# Nanobody swaps against the twitching motility protein PilT

The nanobody covers a mostly helical surface of PilT from Oscillospiraceae, where acidic side chains and a lysine lie among glycines, nonpolar residues and a few loop positions. The target sequence may be a single domain of the protein. All structures and outcomes here are computed predictions, and none has been checked by experiment.

Target sequence: MVKLIVGKKGTGKTKQLLDNIKVAVEKDNGSVIFINASDGRMYGVDLSVRLINAKEYTINNYNEFLCFISGASSQNYDITNIFIDGLFKIVGEDLGGLVGFVDGLTKISDKSGIDFTITVSADKQNIPEELYTYIN

Starting nanobody: EVQLLESGGGEVQPGGSLRLSCAASGFTFSNNAMSWYRQAPGKQREWVSVILSTGPTNYAESVKGRFTISRDNAKNTLYLQMSSLRAEDTAVYYCAKPDFDGDSNGGYYWGQGTLVTVKP

This is the structural model for those sequences.
């Protein structure tokens, strides 16, 4: 399953994501990953959550990010949830390409059972309508 | 080079049906979401439908229950079956491929469009 948390900067998207991480950790029989564009330790998430700073890797666009996520998922069969904050800081602001990114994540989710939750810093009206069904 | 070539447009009476096709080349068709958009004269281009690479579909409210998107991955072809056509469906219909392969400057690759005219 893929879910989007959409809103302008300062609308509480990161807090909503962190609340979802907490729920996943409480329910989860596997690994939870949190990917962002900085040192994730500042968010105070549960110590069991694996933190990835995407800026430490060669990730400049959606395709490279999908390859990174696919590689990570193929090496660890225990992953049940991946949370992504700061998407546009990782891949650049590209609303049109978001459809292809969500399609790519859906393929990984179908194959591996991983649930994805992503924050997107945008007005909902600027999100491609293809993706409205994914907005939570 | 991504190429998208729409066909199947034409004139039809209200309540009629048309099937649009989009022949795709220059990319791995089966790995990509595909969309239909349309643009009526004097209006902005609007989303009609999407089919994901894994099969799920979705539709704009104005066409739900009347239009069906499908794909044939063996033929690299996207389809839009349009039924119960109305005057408001008159538009140029565009096949669209989301762009995620490059420089984050992407939106979509577009075909040249095919005209659908619904007339009494």
């Amino acid at each position: 399953m893929v879910k989007l948390i959409v809103g302008k900067k300062g609308t509480g998207k990161t807090k909503q994501l962190l609340d979802n991480i907490k729920v996943a950790v409480e329910k989860d029989n596997g690994s939870v990953i949190f990917i962002n564009a900085s040192d994730g330790r500042m968010y105070g998430v549960d110590l069991s959550v694996r933190l990835i700073n995407a800026k430490e890797y060669t990730i400049n666009n959606y395709n490279e990010f999908l390859c990174f996520i696919s590689g990570a998922s193929s090496q660890n069969y225990d992953i049940t949830n991946i949370f992504i904050d700061g998407l546009f800081k990782i891949v650049g602001e590209d609303l049109g390409g978001l459809v292809g990114f969500v399609d790519g994540l859906t393929k990984i989710s179908d194959k591996s059972g991983i649930d994805f939750t992503i924050t997107v810093s945008a007005d909902k009206q600027n999100i491609p309508e293809e993706l409205y069904t994914y907005i939570n | 080079e991504v190429q998208l070539l729409e066909s199947g447009g034409g004139e039809v009476q209200p309540g009629g049906s048309l099937r649009l096709s989009c022949a795709a080349s220059g990319f791995t068709f089966s790995n990509n979401a595909m969309s239909w958009y349309r643009q009526a004269p004097g209006k902005q281009r609007e989303w009609v439908s999407v089919i994901l690479s894994t099969g799920p579909t979705n539709y704009a409210e104005s066409v739900k229950g009347r239009f069906t998107i499908s794909r044939d991955n063996a033929k690299n072809t996207l389809y839009l079956q349009m039924s119960s056509l109305r005057a408001e469906d008159t538009a140029v219909y565009y096949c669209a491929k989301p762009d995620f392969d490059g420089d984050s400057n992407g939106g979509y690759y577009w075909g040249q469009g095919t005209l659908v005219t619904v007339k009494p």

Numbering is sequential along each chain and follows no antibody scheme. In the starting model, target D103 meets binder A33, L52 and S53. Target E130 takes hydrogen bonds from binder S35, Y37 and Y108, with binder W47 and V50 resting against it. F100, in the binder's CDR3, lies over the patch around target Y62 and N63. Each step starts from the baseline, the best design so far.

## Step 1: F29I and T54I

Annotation for F29I with T54I: predicted to enhance affinity. Binder position 29, in CDR1, has no lasting target contact with either side chain. In CDR2, T54 rests only on target K107, while I54 also reaches target T106 and D110. Isoleucine plausibly covers more of the carbon-rich parts of these side chains, though the paired swaps cannot be credited separately. Both enter the baseline.

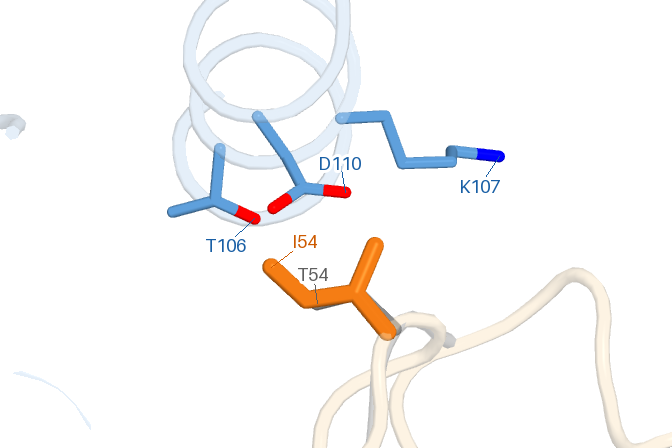
T54I beside target T106, K107 and D110, with the old side chain in gray, the new one in orange and target residues in blue. The close-ups each come from a single predicted structure, whose polar contacts are dashed; the text follows the consensus of the predictions, so the two can differ.

## Step 2: P56I

Here's my read on P56I: probably a gain in predicted affinity. The CDR2 proline makes no stable contact, whereas isoleucine grazes target T106 and Y134, and binder Y108 now nestles against target E130. Extra nonpolar coverage or a freer backbone may help, but such light contact leaves the cause uncertain. P56I carries forward.

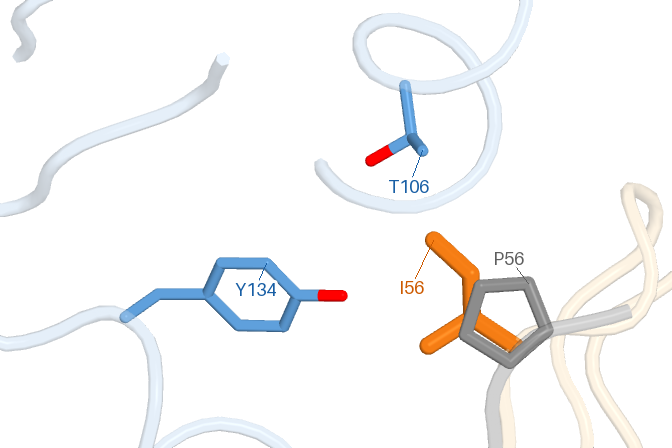
P56I with target T106 and Y134.

## Step 3: S53A

Flag on S53A: possible large affinity loss in the model. In CDR2, S53 hydrogen-bonds to target D103 through both backbone and side chain, and leans on target K107. The alanine variant has no reliable pose. Alanine removes only the hydroxyl, which suggests that its bond to the carboxylate matters. S53 stays.

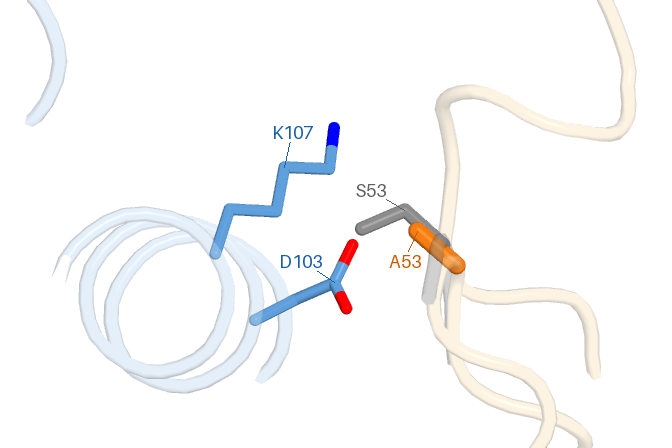
S53A with target D103 and K107.

## Step 4: S53R

Annotation for S53R: predicted to be strongly affinity-reducing. Arginine could in principle pair with target D103, yet the model cannot place this variant with confidence. A long cation probably cannot reproduce serine's short hydrogen bond, and it would bring like charge near target K107. The swap is dropped.

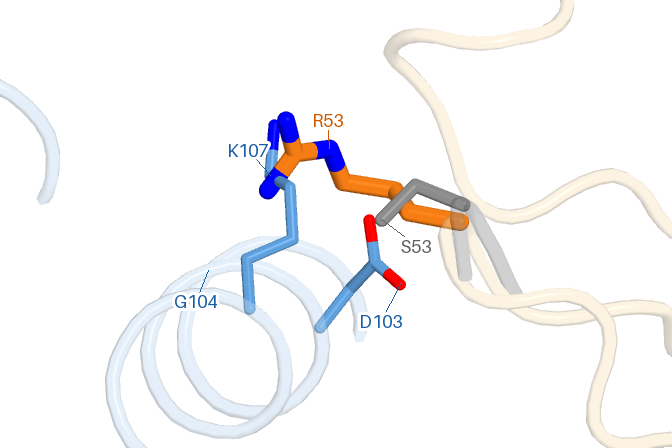
S53R laid onto the baseline pose, near target D103, G104 and K107.

## Step 5: S35R and I54V

Here's my read on S35R with I54V: probably a large loss in computed affinity. In the baseline, S35 of CDR1 bonds to target E130, and binder I54 covers target T106, K107 and D110. No dependable complex emerges after the swaps. Arginine may crowd the glutamate and valine may give up packing, but their effects are not separated. Neither is kept.

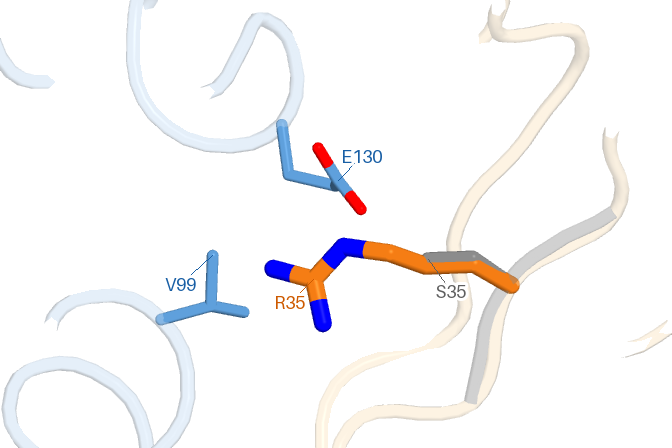
S35R laid onto the baseline pose, near target V99 and E130.

## Step 6: L52E

Flag on L52E: possible steep loss of predicted affinity. L52 in CDR2 lies against target D103, and the glutamate variant has no convincing placement. A likely reason is that a negative charge now replaces a nonpolar contact right beside a carboxylate. The baseline keeps leucine.

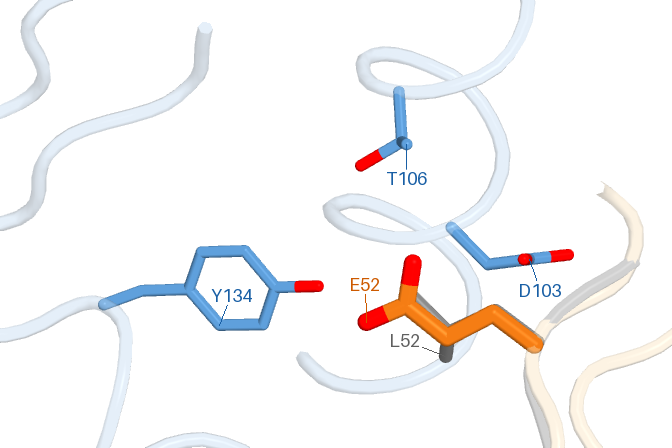
L52E overlaid on the baseline pose, with target D103, T106 and Y134.

## Step 7: N32Y

Annotation for N32Y: expected to reduce affinity sharply. N32 in CDR1 only brushes target D103, yet tyrosine leaves the binding pose unresolved. That faint contact does not explain so large an effect; asparagine may instead help shape the loop. N32 stays.

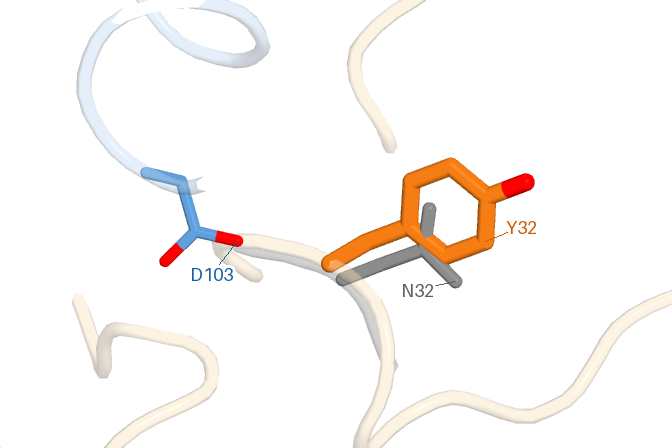
N32Y overlaid on the baseline pose, with target D103.

## Step 8: N32D and S35R

Here's my read on N32D with S35R: probably a major loss in modelled affinity. No trustworthy pose results. Aspartate would put negative charge near target D103, while arginine replaces the serine bonded to target E130. S35R appears in both this pair and that of step 5, but is isolated in neither. Both swaps are discarded.

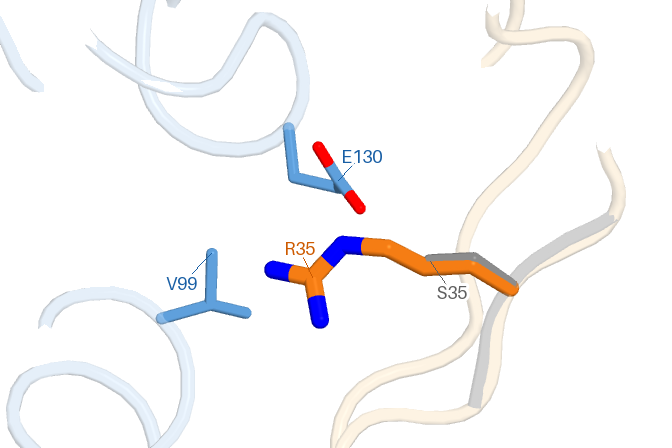
S35R placed on the baseline pose, beside target V99 and E130.

## Step 9: S35N

Flag on S35N: possible large drop in computed affinity. Asparagine can donate a hydrogen bond, as serine does to target E130, but this variant finds no settled pose. With binder Y37 and Y108 sharing that glutamate, there may be room only for a small donor. The baseline is unchanged.

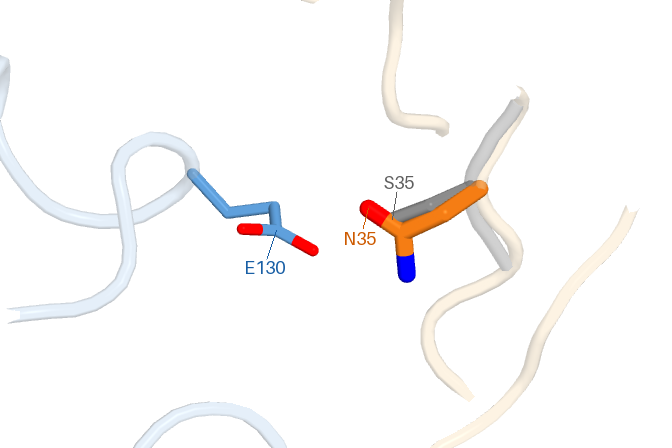
S35N placed on the baseline pose, beside target E130.

## Step 10: A33N

Annotation for A33N: strongly affinity-reducing, by prediction. A33 in CDR1 sits against target D103 and bonds to it through the backbone. With asparagine, the model loses confidence in the complex. The larger side chain probably prevents the close approach that this backbone bond needs, so alanine stays.

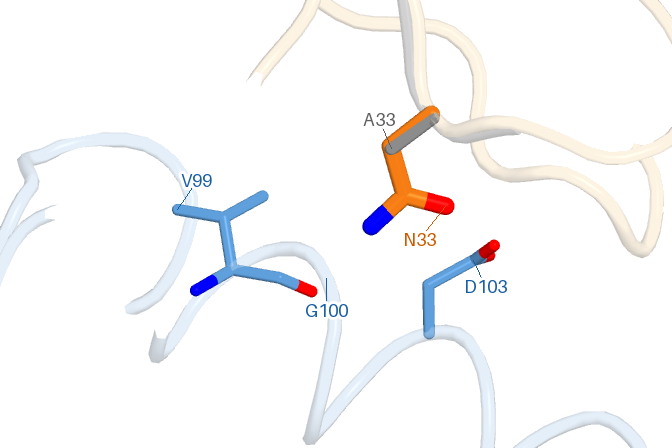
A33N laid onto the baseline pose, with target V99, G100 and D103.

## Step 11: S35Y and L52V

Here's my read on S35Y with L52V: probably a heavy loss in predicted affinity. The pair alters the serine bonded to target E130 and the leucine resting on target D103, and yields no reliable pose. Tyrosine may be too bulky, valine too short, or both. Neither carries forward.

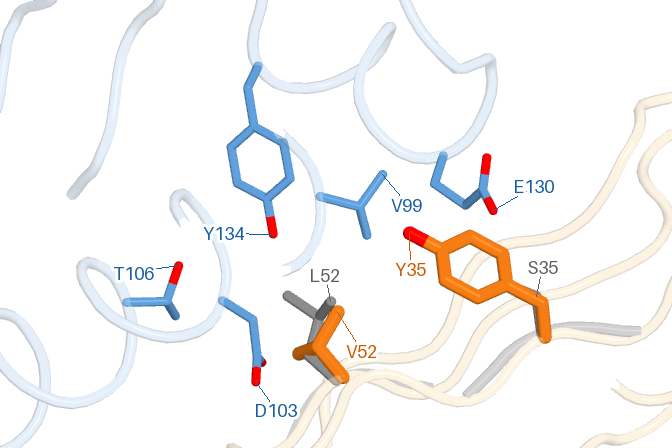
L52V and S35Y laid onto the baseline pose, with target V99, D103, T106, E130 and Y134.

## Step 12: Y108F

Flag on Y108F: possible severe loss of modelled affinity. Y108 in CDR3 both touches target E130 and hydrogen-bonds to it. Phenylalanine keeps the ring but lacks the hydroxyl, and the variant's placement becomes uncertain. This points to the hydrogen bond as an important part of the contact. Y108 stays.

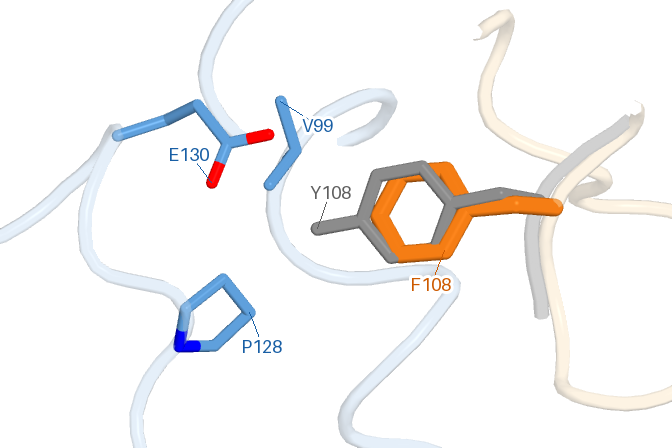
Y108F overlaid on the baseline pose, with target V99, P128 and E130.

## Step 13: N31G and F100Y

Annotation for N31G with F100Y: predicted to reduce affinity greatly. In CDR1, G31 keeps the backbone bond to target K107. Binder F100 lies on target Y62, N63, L66, G97 and G100. Tyrosine retains the packing on target L66 and G100, and forms a backbone bond with target N63 and a hydrogen bond to target D103. Binder D101 gains a bond to target N63, and binder Y108 shifts its packing from target E130 to G96.

The added hydrogen bonds do not make a better design. Lost packing or a looser glycine-containing loop could be responsible, but the contacts do not settle which. Both swaps are dropped.

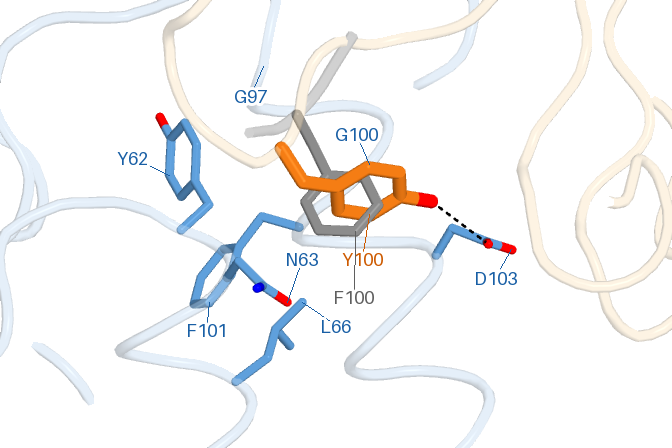
F100Y with target Y62, N63, L66, G97, G100, F101 and D103.

## Step 14: Y108L

Here's my read on Y108L: probably a large loss in expected affinity. Leucine cannot replace tyrosine's hydrogen bond to target E130, and the model offers no firm pose. As with phenylalanine, nonpolar bulk alone seems insufficient here. The baseline keeps tyrosine.

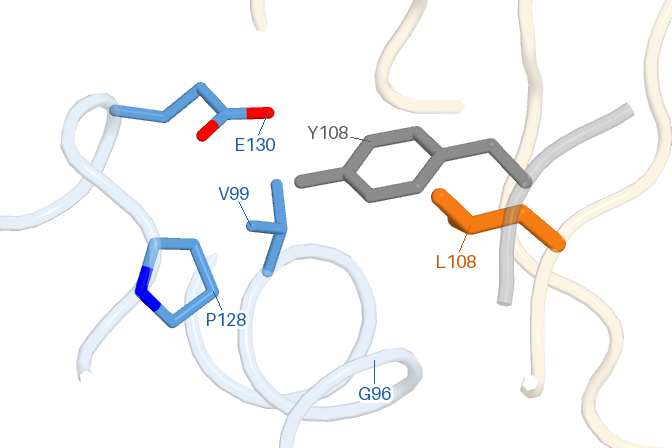
Y108L with target G96, V99, P128 and E130.

## Step 15: S53N

Flag on S53N: possible major loss of predicted affinity. Asparagine is polar, yet putting it in place of the serine bonded to target D103 gives no credible complex. Together with the alanine and arginine results, this suggests that the position needs both a hydrogen-bond donor and a small size. S53 remains.

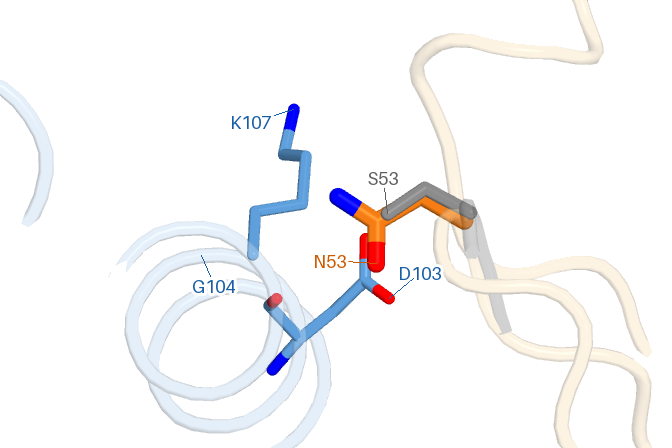
S53N placed on the baseline pose, near target D103, G104 and K107.

## Step 16: D101N

Annotation for D101N: predicted to be roughly affinity-neutral. D101 in CDR3 only skims target N63, and asparagine holds no lasting contact. Elsewhere, binder S35 gains packing on target E130. The charge seems to contribute little in this baseline, which keeps D101.

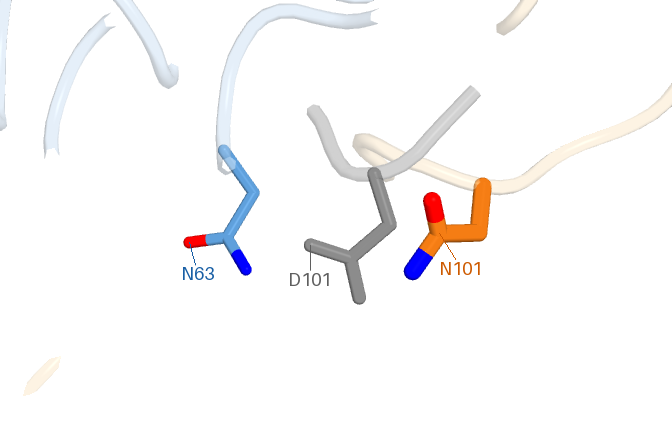
D101N with target N63.

## Step 17: N31Y

Here's my read on N31Y: probably a steep loss in computed affinity. The CDR1 backbone bond to target K107 survives, while binder Y108 loses its packing on target E130. These modest changes do not explain the size of the loss. The swap is not kept.

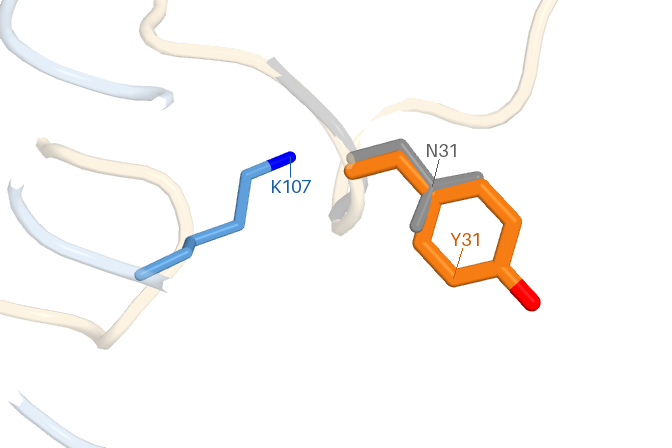
N31Y with target K107.

## Step 18: F100V

Flag on F100V: possible large gain in predicted affinity. Valine gives up phenylalanine's contacts with target L66 and G97, but still rests on target Y62, N63 and G100, and its backbone now bonds to the backbones of target Y62 and N63. Binder D101 adds a backbone bond to target N61 and a hydrogen bond to target N63. Binder Y108 moves its packing from target E130 to G96 while keeping its bond to the glutamate, and binder S53 no longer leans on target K107.

The smaller, beta-branched side chain plausibly lets CDR3 lie close enough to pair with the target backbone. F100V joins the baseline.

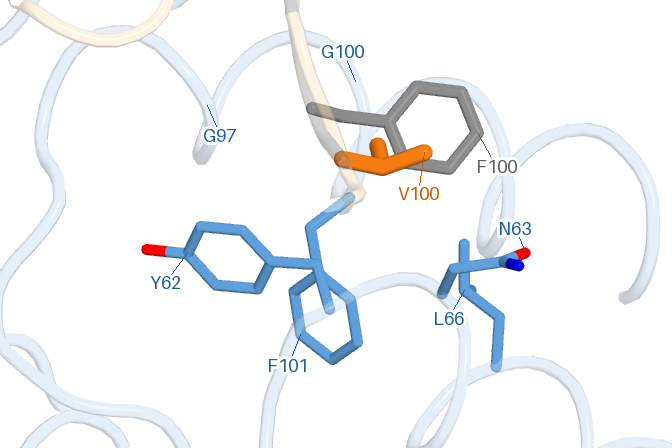
F100V with target Y62, N63, L66, G97, G100 and F101.

## The resulting design: F29I, T54I, P56I and F100V

The best design carries these four swaps, and its predicted binding is far better than that of the starting nanobody, with a confidently modelled interface.

Final sequence: EVQLLESGGGEVQPGGSLRLSCAASGFTISNNAMSWYRQAPGKQREWVSVILSIGITNYAESVKGRFTISRDNAKNTLYLQMSSLRAEDTAVYYCAKPDVDGDSNGGYYWGQGTLVTVKP

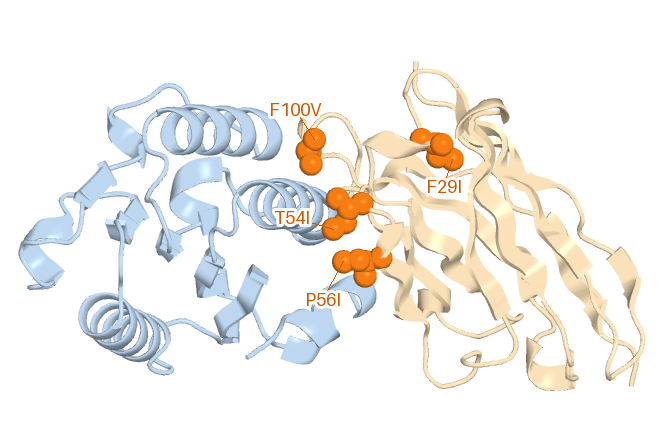
The whole final complex, with the target in pale blue, the binder in pale orange and the side chains that differ from the start as orange spheres.

## What this target wants from a binder

The predictions favor closely fitted, uncharged hydrogen-bond donors around two target carboxylates. At target D103, they favor a small binder A33, the hydroxyl of binder S53 and a nonpolar binder L52. At target E130, they favor the hydroxyls of binder S35 and Y108, supported by binder Y37, W47 and V50, which are not varied here.

Beyond this core, the models favor isoleucine at binder positions 54 and 56, near target T106, although I54 is only introduced together with I29. At binder position 100 they prefer a compact valine, with CDR3 hydrogen-bonding along target N61, Y62 and N63.

They disfavor removing the hydroxyl at binder 53 or 108, enlarging binder 33, 35 or 53, placing an acid at binder 52, and putting tyrosine at binder 31 or 32. On this surface, a side chain's fit appears to matter more than its potential for complementary charge or extra hydrogen bonds.